# Reading the interface of a minibinder for a Listeria YwqI/YxiC protein

The target is a YwqI/YxiC family protein from Listeria, or possibly one domain of it. Its site is a long, mostly helical surface, rich in aliphatic and aromatic side chains, with scattered polar groups and an adjoining loop.

Target sequence: MFSNMVQINAVVFFSTIASTKGQIDHFLDGKSSPPEITSHSMVLDGYIQRMQDFQKVLETYKTLLQKDIKTIQDTGQSMVDLDNSLLTGGGL

The binder has 68 residues, arranged as two helices joined by a short loop.

Starting sequence: MSEAIKKLIKNRIETLKIYSSILDELEKEAEELKKIDPKFAEWFIEAIRGYKKTSKAFIDLLAILYSL

Computed backbone of the complex, before any changes:
Amino acid sequence: MFSNMVQINAVVFFSTIASTKGQIDHFLDGKSSPPEITSHSMVLDGYIQRMQDFQKVLETYKTLLQKDIKTIQDTGQSMVDLDNSLLTGGGL
Amino acid sequence: MSEAIKKLIKNRIETLKIYSSILDELEKEAEELKKIDPKFAEWFIEAIRGYKKTSKAFIDLLAILYSL
């Protein structure tokens, strides 16, 4: 349950959500693929594979983070809505 | 906020910290890669630093939420 002092935190909360949502939505967009490497060594092939595997993990986690940030946003909004509906003139 | 939501938030923070540790190790390895292929290493390091920056922003958001 939010306290009445949470109004300042709510402003910070939703501002931070907006900023972070933008960063999450662009997560991986500017870092999509490694440069094409025509001279392959076993060392470079190993690093390419590790990066590609990690990028696949991050793509899955990006989807989870997008779901989570929406859930967190909706939860915070529901708590604000509940406070408003329980507080008639701020006194509930 | 429900106990279940607080546990979810804490779990996501810990997971992001684990990913940051993995990225730190990959960044160290990428310094060695500069000796082999500096253009690939530059891309690799830049990508890692971008992922760390975004993860840090989300950890900061989740920490704010957890404290509410």
């Amino acid at each position: 349950m939010f306290s009445n002092m949470v109004q300042i935190n709510a402003v910070v909360f939703f501002s931070t959500i907006a900023s972070t949502k933008g960063q999450i939505d662009h997560f991986l967009d500017g870092k999509s693929s490694p440069p094409e490497i025509t001279s392959h060594s076993m060392v470079l092939d190993g690093y390419i594979q590790r990066m590609q595997d990690f990028q696949k993990v991050l793509e899955t986690y990006k989807t989870l983070l997008q779901k989570d940030i929406k859930t967190i946003q909706d939860t915070g909004q529901s708590m604000v809505d509940l406070d408003n509906s329980l507080l008639t003139g701020g006194g509930l | 906020m429900s106990e279940a939501i607080k546990k979810l938030i804490k779990n996501r923070i810990e997971t992001l910290k684990i990913y940051s540790s993995i990225l730190d190790e990959l960044e160290k390895e990428a310094e060695e890669l500069k000796k082999i292929d500096p253009k690939f290493a530059e891309w690799f390091i830049e990508a890692i630093r971008g992922y760390k920056k975004t993860s840090k922003a989300f950890i900061d958001l989740l920490a704010i939420l957890y404290s509410l």

All structures and outcomes here are computed, with binding judged from predicted complexes rather than measured. Each mutant is made from, and compared with, the current lead, meaning the best design so far.

## Mutant 1

Isoleucine goes in place of the binder's Phe58, which lies on the second helix against target Thr20, Ile24 and Leu65. The thing to know about this replacement is that it leaves the predicted interaction about the same. Ile58 meets target Leu65 and Asp68, and the binder shifts, trading contacts along its first helix. Gains and losses may cancel, and the starting design remains the current lead.

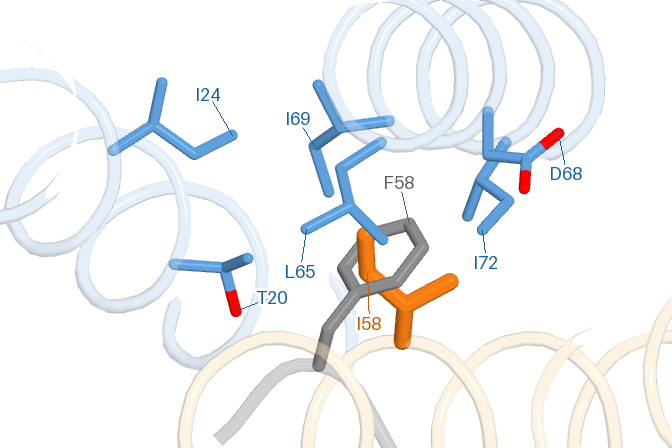
Isoleucine (orange) in place of Phe58 (gray), with target Thr20, Ile24, Leu65, Asp68, Ile69 and Ile72 in blue. The close-ups each come from a single predicted structure, whose polar contacts are dashed; the text counts only contacts that most of the models share.

## Mutant 2

Aspartate goes in place of Glu29, a first-helix residue that rests on target Tyr47 and forms a salt bridge with target Arg50. Predicted affinity, set against the current lead, comes out even. The shorter acid makes no lasting contact, while binder Leu26 picks up target Phe54. The salt bridge seems dispensable here, or its loss is compensated.

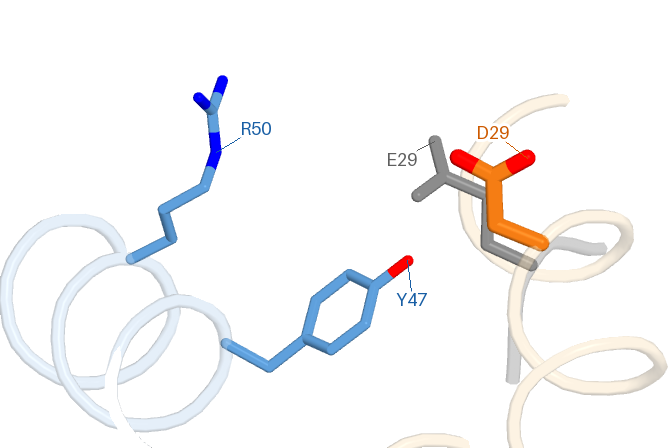
Aspartate in place of Glu29, with target Tyr47 and Arg50.

## Mutant 3

Valine goes in place of Leu61, which touches target Thr16, Ile17 and Thr20 from the second helix. Should this replacement be made, recognition is expected to continue much as before. Val61 keeps both threonines but loses Ile17, and the first helix sheds some packing. A leucine's full reach appears unnecessary.

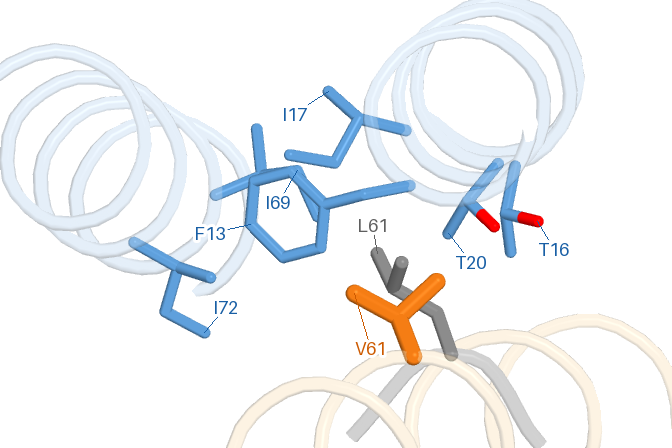
Valine in place of Leu61, with target residues including Thr16, Ile17 and Thr20.

## Mutant 4

Tyrosine goes in place of Lys53, a second-helix residue with no persistent partner on the target. In sum, predicted binding holds level. The tyrosine finds no partner either, which probably explains why exchanging a charge for a ring matters so little.

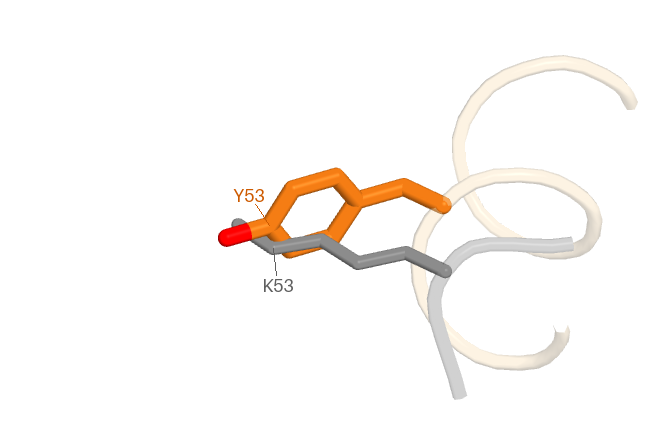
Tyrosine in place of Lys53, with no target residue near enough to draw.

## Mutant 5

Isoleucine goes in place of Ser55, another second-helix residue without a regular target contact. The point about this replacement is that it strengthens the predicted interaction, and the mutant becomes the current lead.

Ile55 itself still has no settled partner, but binder Tyr19, Phe40 and Tyr51 gain packing against target Leu58, Tyr47 and Met51, respectively. The benefit looks indirect: a larger hydrophobic side chain may adjust how the binder's helices sit together and meet the target.

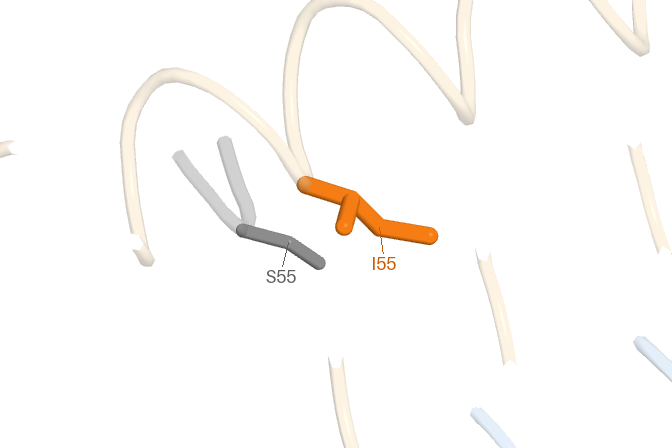
Isoleucine in place of Ser55, with no target residue within drawing range.

## Mutant 6

Leucine goes in place of Asp37, which sits in the binder's connecting loop against target Leu44. Predicted affinity comes out far behind that of the current lead, so aspartate stays. The mutant cannot be placed reliably on the target, leaving no contacts to interpret. Aspartate often supports turns and is comfortable in water, so a purely hydrophobic side chain may suit this loop poorly.

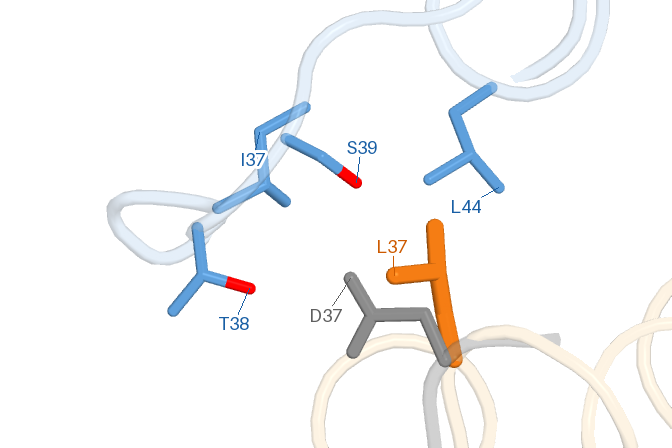
Leucine in place of Asp37, overlaid on the earlier design's pose, with target Ile37, Thr38, Ser39 and Leu44.

## Mutant 7

This mutant combines arginine in place of Leu8 with histidine in place of Phe58. Leu8, on the first helix, touches target Asp68, while Phe58 now lies against target Gln23, Ile24, Phe27 and Leu65. Should both be replaced, recognition is predicted to deteriorate sharply, and neither replacement is kept.

Arg8 forms no stable contact, even with the acid its predecessor touches. His58 hydrogen-bonds to target Tyr61 and Asp68 and retains Leu65, but leaves Gln23, Ile24 and Phe27. Binder Arg12 also loses target Tyr61 and Leu65. Lost hydrophobic packing may outweigh the new bonds, though the two replacements cannot be judged separately.

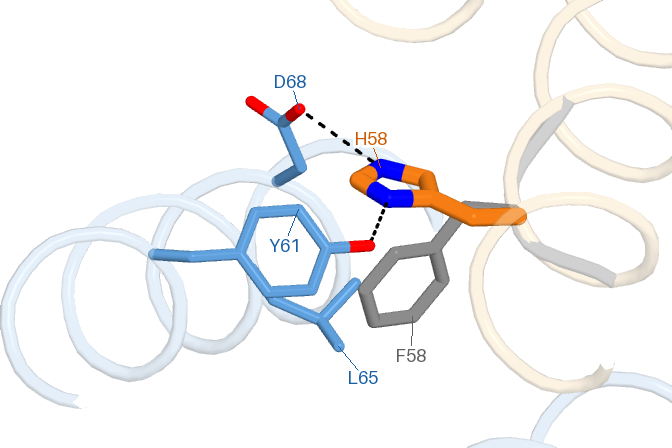
Histidine in place of Phe58, with the old binder overlaid on the new pose beside target Tyr61, Leu65 and Asp68.

## Mutant 8

Phenylalanine goes in place of Leu68, the binder's last residue, which touches target Val12 and Phe13. In short, modelled binding moves in neither direction. The ring keeps both partners and adds target Asn9, but a chain end may be too mobile to profit from the extra surface.

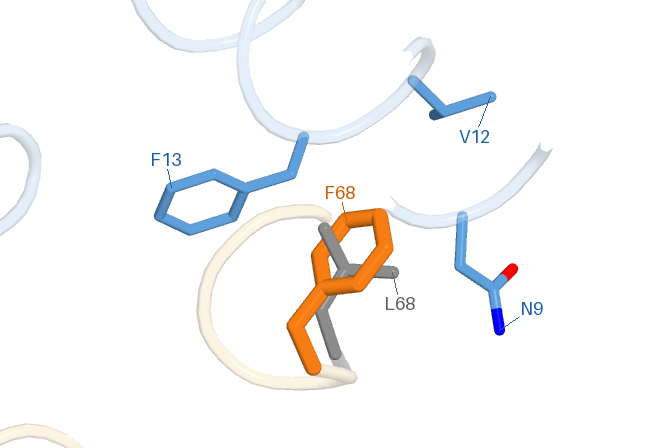
Phenylalanine in place of Leu68, with target Asn9, Val12 and Phe13.

## Mutant 9

Aspartate goes in place of Thr54, which leans on target Phe27 from the second helix. What matters about this replacement is that it strengthens the modelled interaction, so it joins Ile55 in the current lead. Asp54 keeps the contact with Phe27 and adds a hydrogen bond to target Gln23. A carboxylate is a good acceptor for a glutamine amide, which may contribute to the gain in this background.

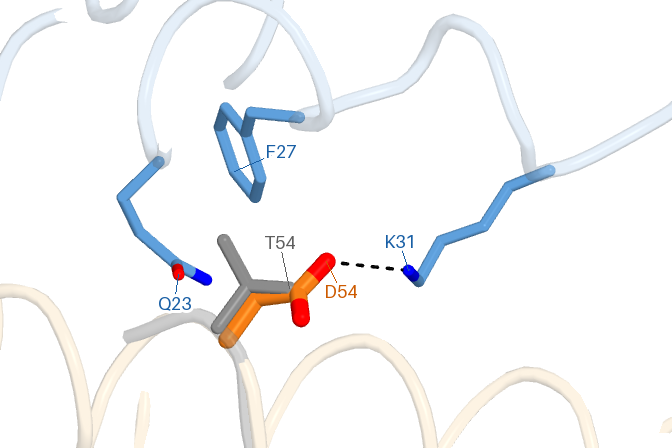
Aspartate in place of Thr54, with target Gln23, Phe27 and Lys31.

## Mutant 10

Isoleucine in place of Phe58 returns, now alongside Ile55 and Asp54, with the outgoing ring touching target Gln23, Ile24, Phe27 and Leu65. Set against the current lead, predicted affinity comes out ahead, and the replacement is carried forward.

Ile58 keeps these partners except Leu65, which binder Leu16 takes up. Binder Ile55 now reaches target Phe27, although Arg12 loses its backbone hydrogen bond to target Tyr61 and Tyr51 loses target Met51. The smaller side chain may let its neighbors settle closer. The same replacement is neutral in mutant 1, so its value appears to depend on its surroundings.

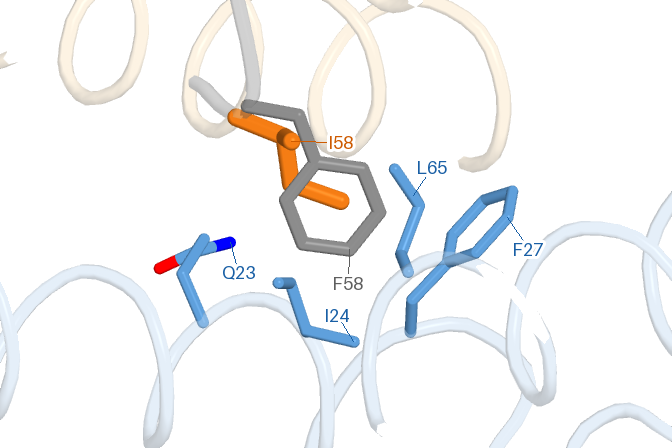
Isoleucine in place of Phe58, with target Gln23, Ile24, Phe27 and Leu65.

## Mutant 11

Histidine goes in place of Ile64, which touches target Thr16 near the end of the second helix. If this is done, recognition is expected to stay about the same, so the current lead stands. His64 keeps that contact and hydrogen-bonds to the threonine, while binder Arg12 regains its backbone bond to target Tyr61. New hydrogen bonds may only repay the cost of taking polar groups out of water.

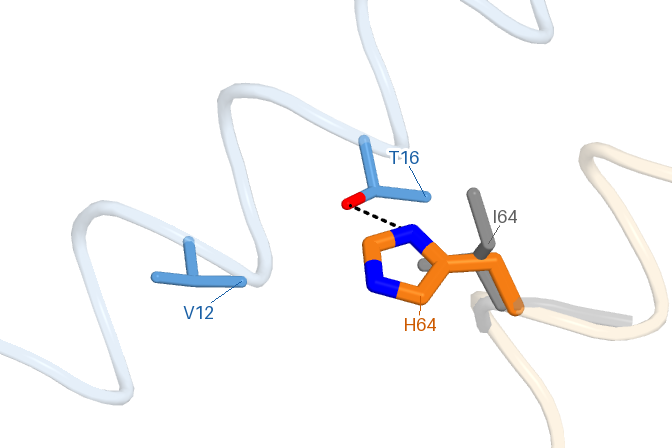
Histidine in place of Ile64, with target Val12 and Thr16.

## Mutant 12

The first helix takes threonine in place of Ile22 and aspartate in place of Glu29. Ile22 touches target Phe54, while Glu29 pairs with target Arg50 and both rests on and hydrogen-bonds to target Tyr47. Overall, predicted binding stays level, and neither is retained. Thr22 still meets Phe54, and Asp29 keeps the salt bridge and Tyr47 packing, now with a backbone hydrogen bond. The smaller residues seem to do much the same work.

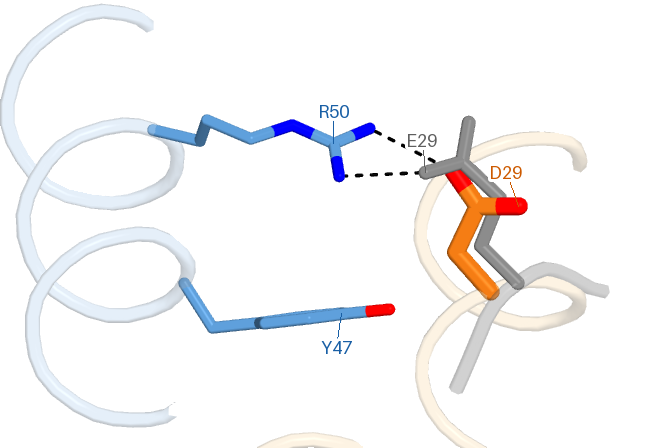
Aspartate in place of Glu29, beside target Tyr47 and Arg50.

## Mutant 13

Valine in place of Asn11 comes with asparagine in place of Phe44. Asn11, on the first helix, only grazes target Tyr61, while Phe44, on the second, lies against target Tyr47 and Met51. The thing to know about this pair is that it strengthens the predicted interaction, and both enter the current lead.

Val11 remains at the fringe of Tyr61. Asn44 gives up Met51 but stays against Tyr47 and hydrogen-bonds to it. Binder Leu26 gains packing and a backbone hydrogen bond with that tyrosine, whereas Glu29 loses its hydrogen bond there and Tyr51 loses packing with target Gln55 and Leu58. Reorganization around target Tyr47 is a plausible explanation, but neither replacement is tested alone.

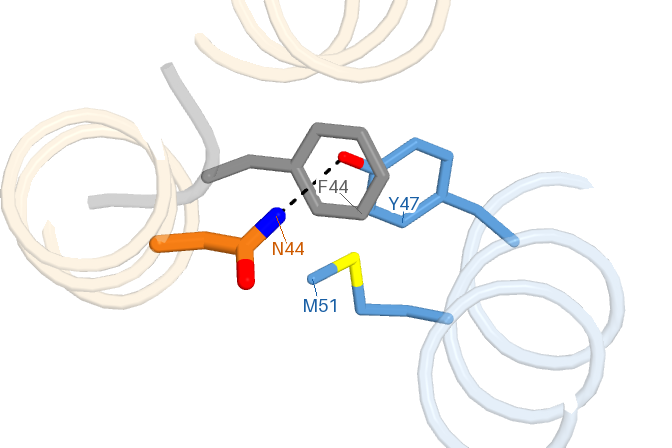
Asparagine in place of Phe44, with target Tyr47 and Met51.

## Mutant 14

Tyrosine goes in place of the binder's Asp54, which by now touches only target Phe27. Computed affinity comes out even with the current lead, and aspartate stays. Tyr54 spreads across target Gln23, His26 and Phe27. Its broader packing may substitute for whatever the acid contributes, suggesting that negative charge is not essential here.

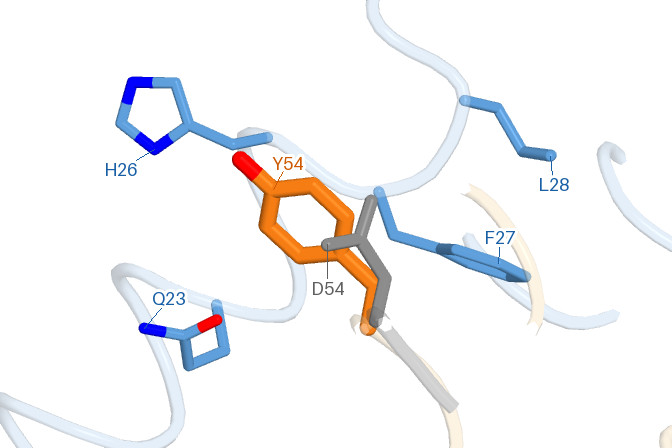
Tyrosine in place of Asp54, with target Gln23, His26, Phe27 and Leu28.

## Mutant 15

Valine goes in place of Ile36, which meets target Val43 at the end of the first helix. Should the side chain be shortened, predicted recognition continues essentially unaltered. Val36 merely brushes target Ser41 and Leu44, so the peripheral contact with Val43 probably contributes little.

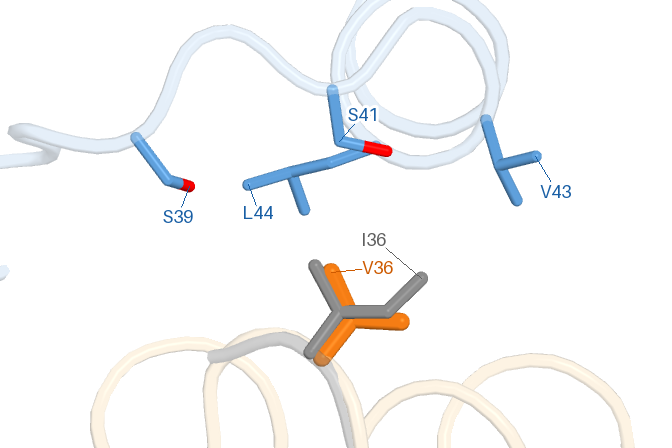
Valine in place of Ile36, with target Ser39, Ser41, Val43 and Leu44.

## Mutant 16

Methionine goes in place of Leu26, a first-helix residue set among target Tyr47, Met51 and Phe54, with a backbone hydrogen bond to the tyrosine. On balance, predicted binding neither rises nor falls. Met26 preserves all this and reaches target Arg50, while binder Tyr51 loses target Lys31. Either hydrophobic side chain seems to fill the space adequately.

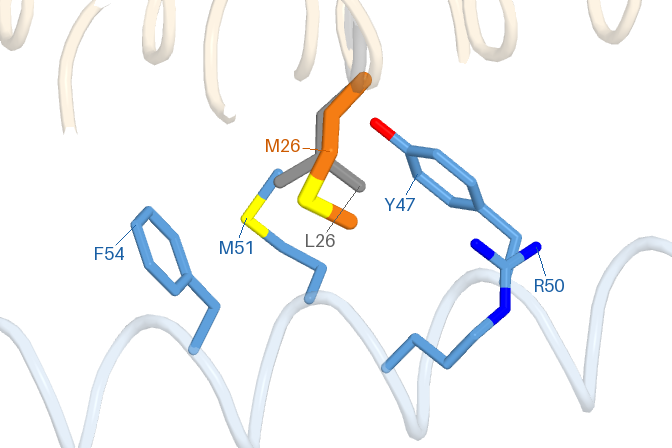
Methionine in place of Leu26, with target Tyr47, Arg50, Met51 and Phe54.

## Mutant 17

Arginine goes in place of Asp37, the binder loop residue beside target Leu44. The point here is that the modelled interaction is left much as it is. Arg37 keeps Leu44 and hydrogen-bonds to the backbone and side chain of target Ser39, while binder Leu33 and Ile36 lose packing. With both charges tolerated and leucine strongly disfavored, polarity may matter more than the sign of the charge.

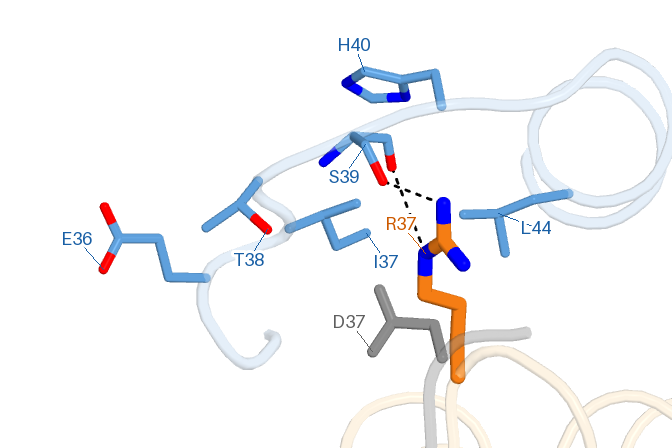
Arginine in place of Asp37, with target residues including Thr38, Ser39, His40 and Leu44.

## Mutant 18

Asparagine goes in place of the binder's Leu61, now lying against target Ser19, Thr20 and Gln23. Predicted affinity, compared with the current lead, comes out even. Asn61 hydrogen-bonds to Ser19 and Gln23 and still touches Thr20. This polar patch appears to accept hydrogen bonding about as readily as aliphatic packing.

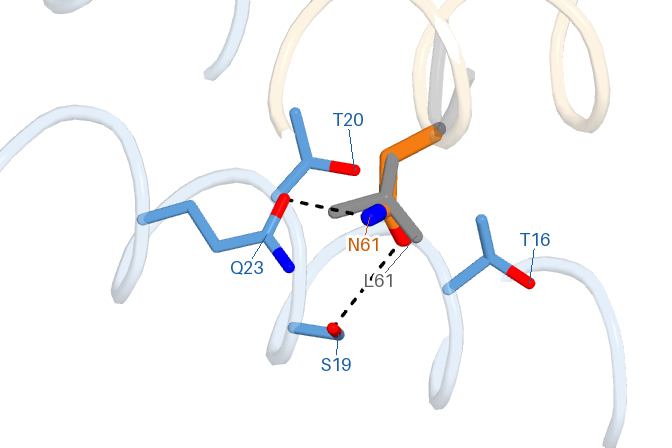
Asparagine in place of Leu61, with target Thr16, Ser19, Thr20 and Gln23.

## Mutant 19

Histidine goes in place of Ala57, which touches target Gln23 from the second helix. Should it be introduced, recognition is predicted to remain about the same. His57 meets the same glutamine, and binder Phe40 loses target Ile37. The added bulk apparently finds nothing further to hold.

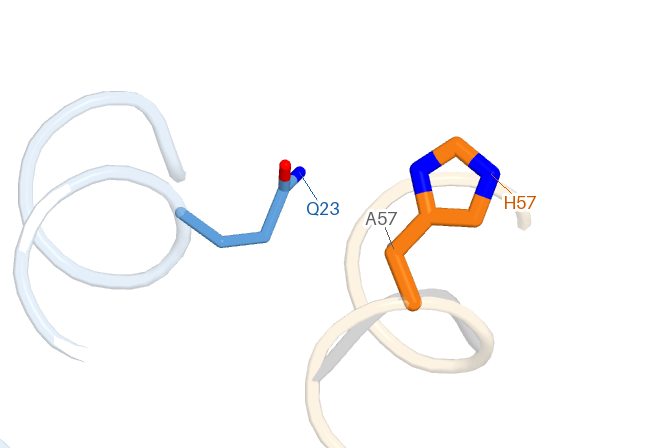
Histidine in place of Ala57, with target Gln23.

## What the predictions favor

The best design overall is mutant 13, whose predicted binding is far better than that of the start and whose interface is modelled with confidence. It carries Val11, Asn44, Asp54, Ile55 and Ile58.

Final sequence: MSEAIKKLIKVRIETLKIYSSILDELEKEAEELKKIDPKFAEWNIEAIRGYKKDIKAIIDLLAILYSL

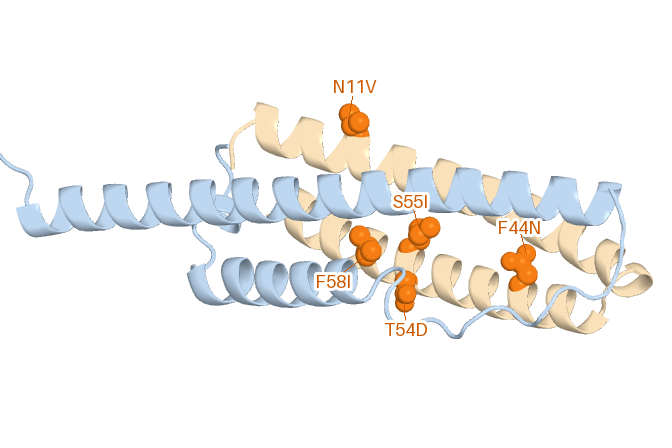
The whole final complex, with the target pale blue, the binder pale orange and side chains that differ from the start as orange spheres.

The predictions favor a long hydrophobic face built from both binder helices. On the first, Leu16, Tyr19, Leu23, Leu26 and Leu33 cover the target's aromatic row of Tyr61, Phe54 and Tyr47, while Arg12 and Glu29 pair with target Asp68 and Arg50. On the second, Phe40, Trp43 and Tyr51 engage the target's loop, and Leu65 and Leu68 cover target Phe13. Many of these positions are never varied, so their importance is inferred from contacts alone.

The preferred binder has isoleucines at 55 and 58 against target Phe27, with aspartate or tyrosine at 54. Asparagine at 44, hydrogen-bonded to target Tyr47, is favored together with valine at 11. Binder positions 22, 26, 29, 36, 53, 57, 61, 64 and 68 tolerate the alternatives tried, with no predicted gain even where contacts are added. The predictions argue against pairing arginine at 8 with histidine at 58, and against leucine at 37, where a charged side chain of either sign fares much better.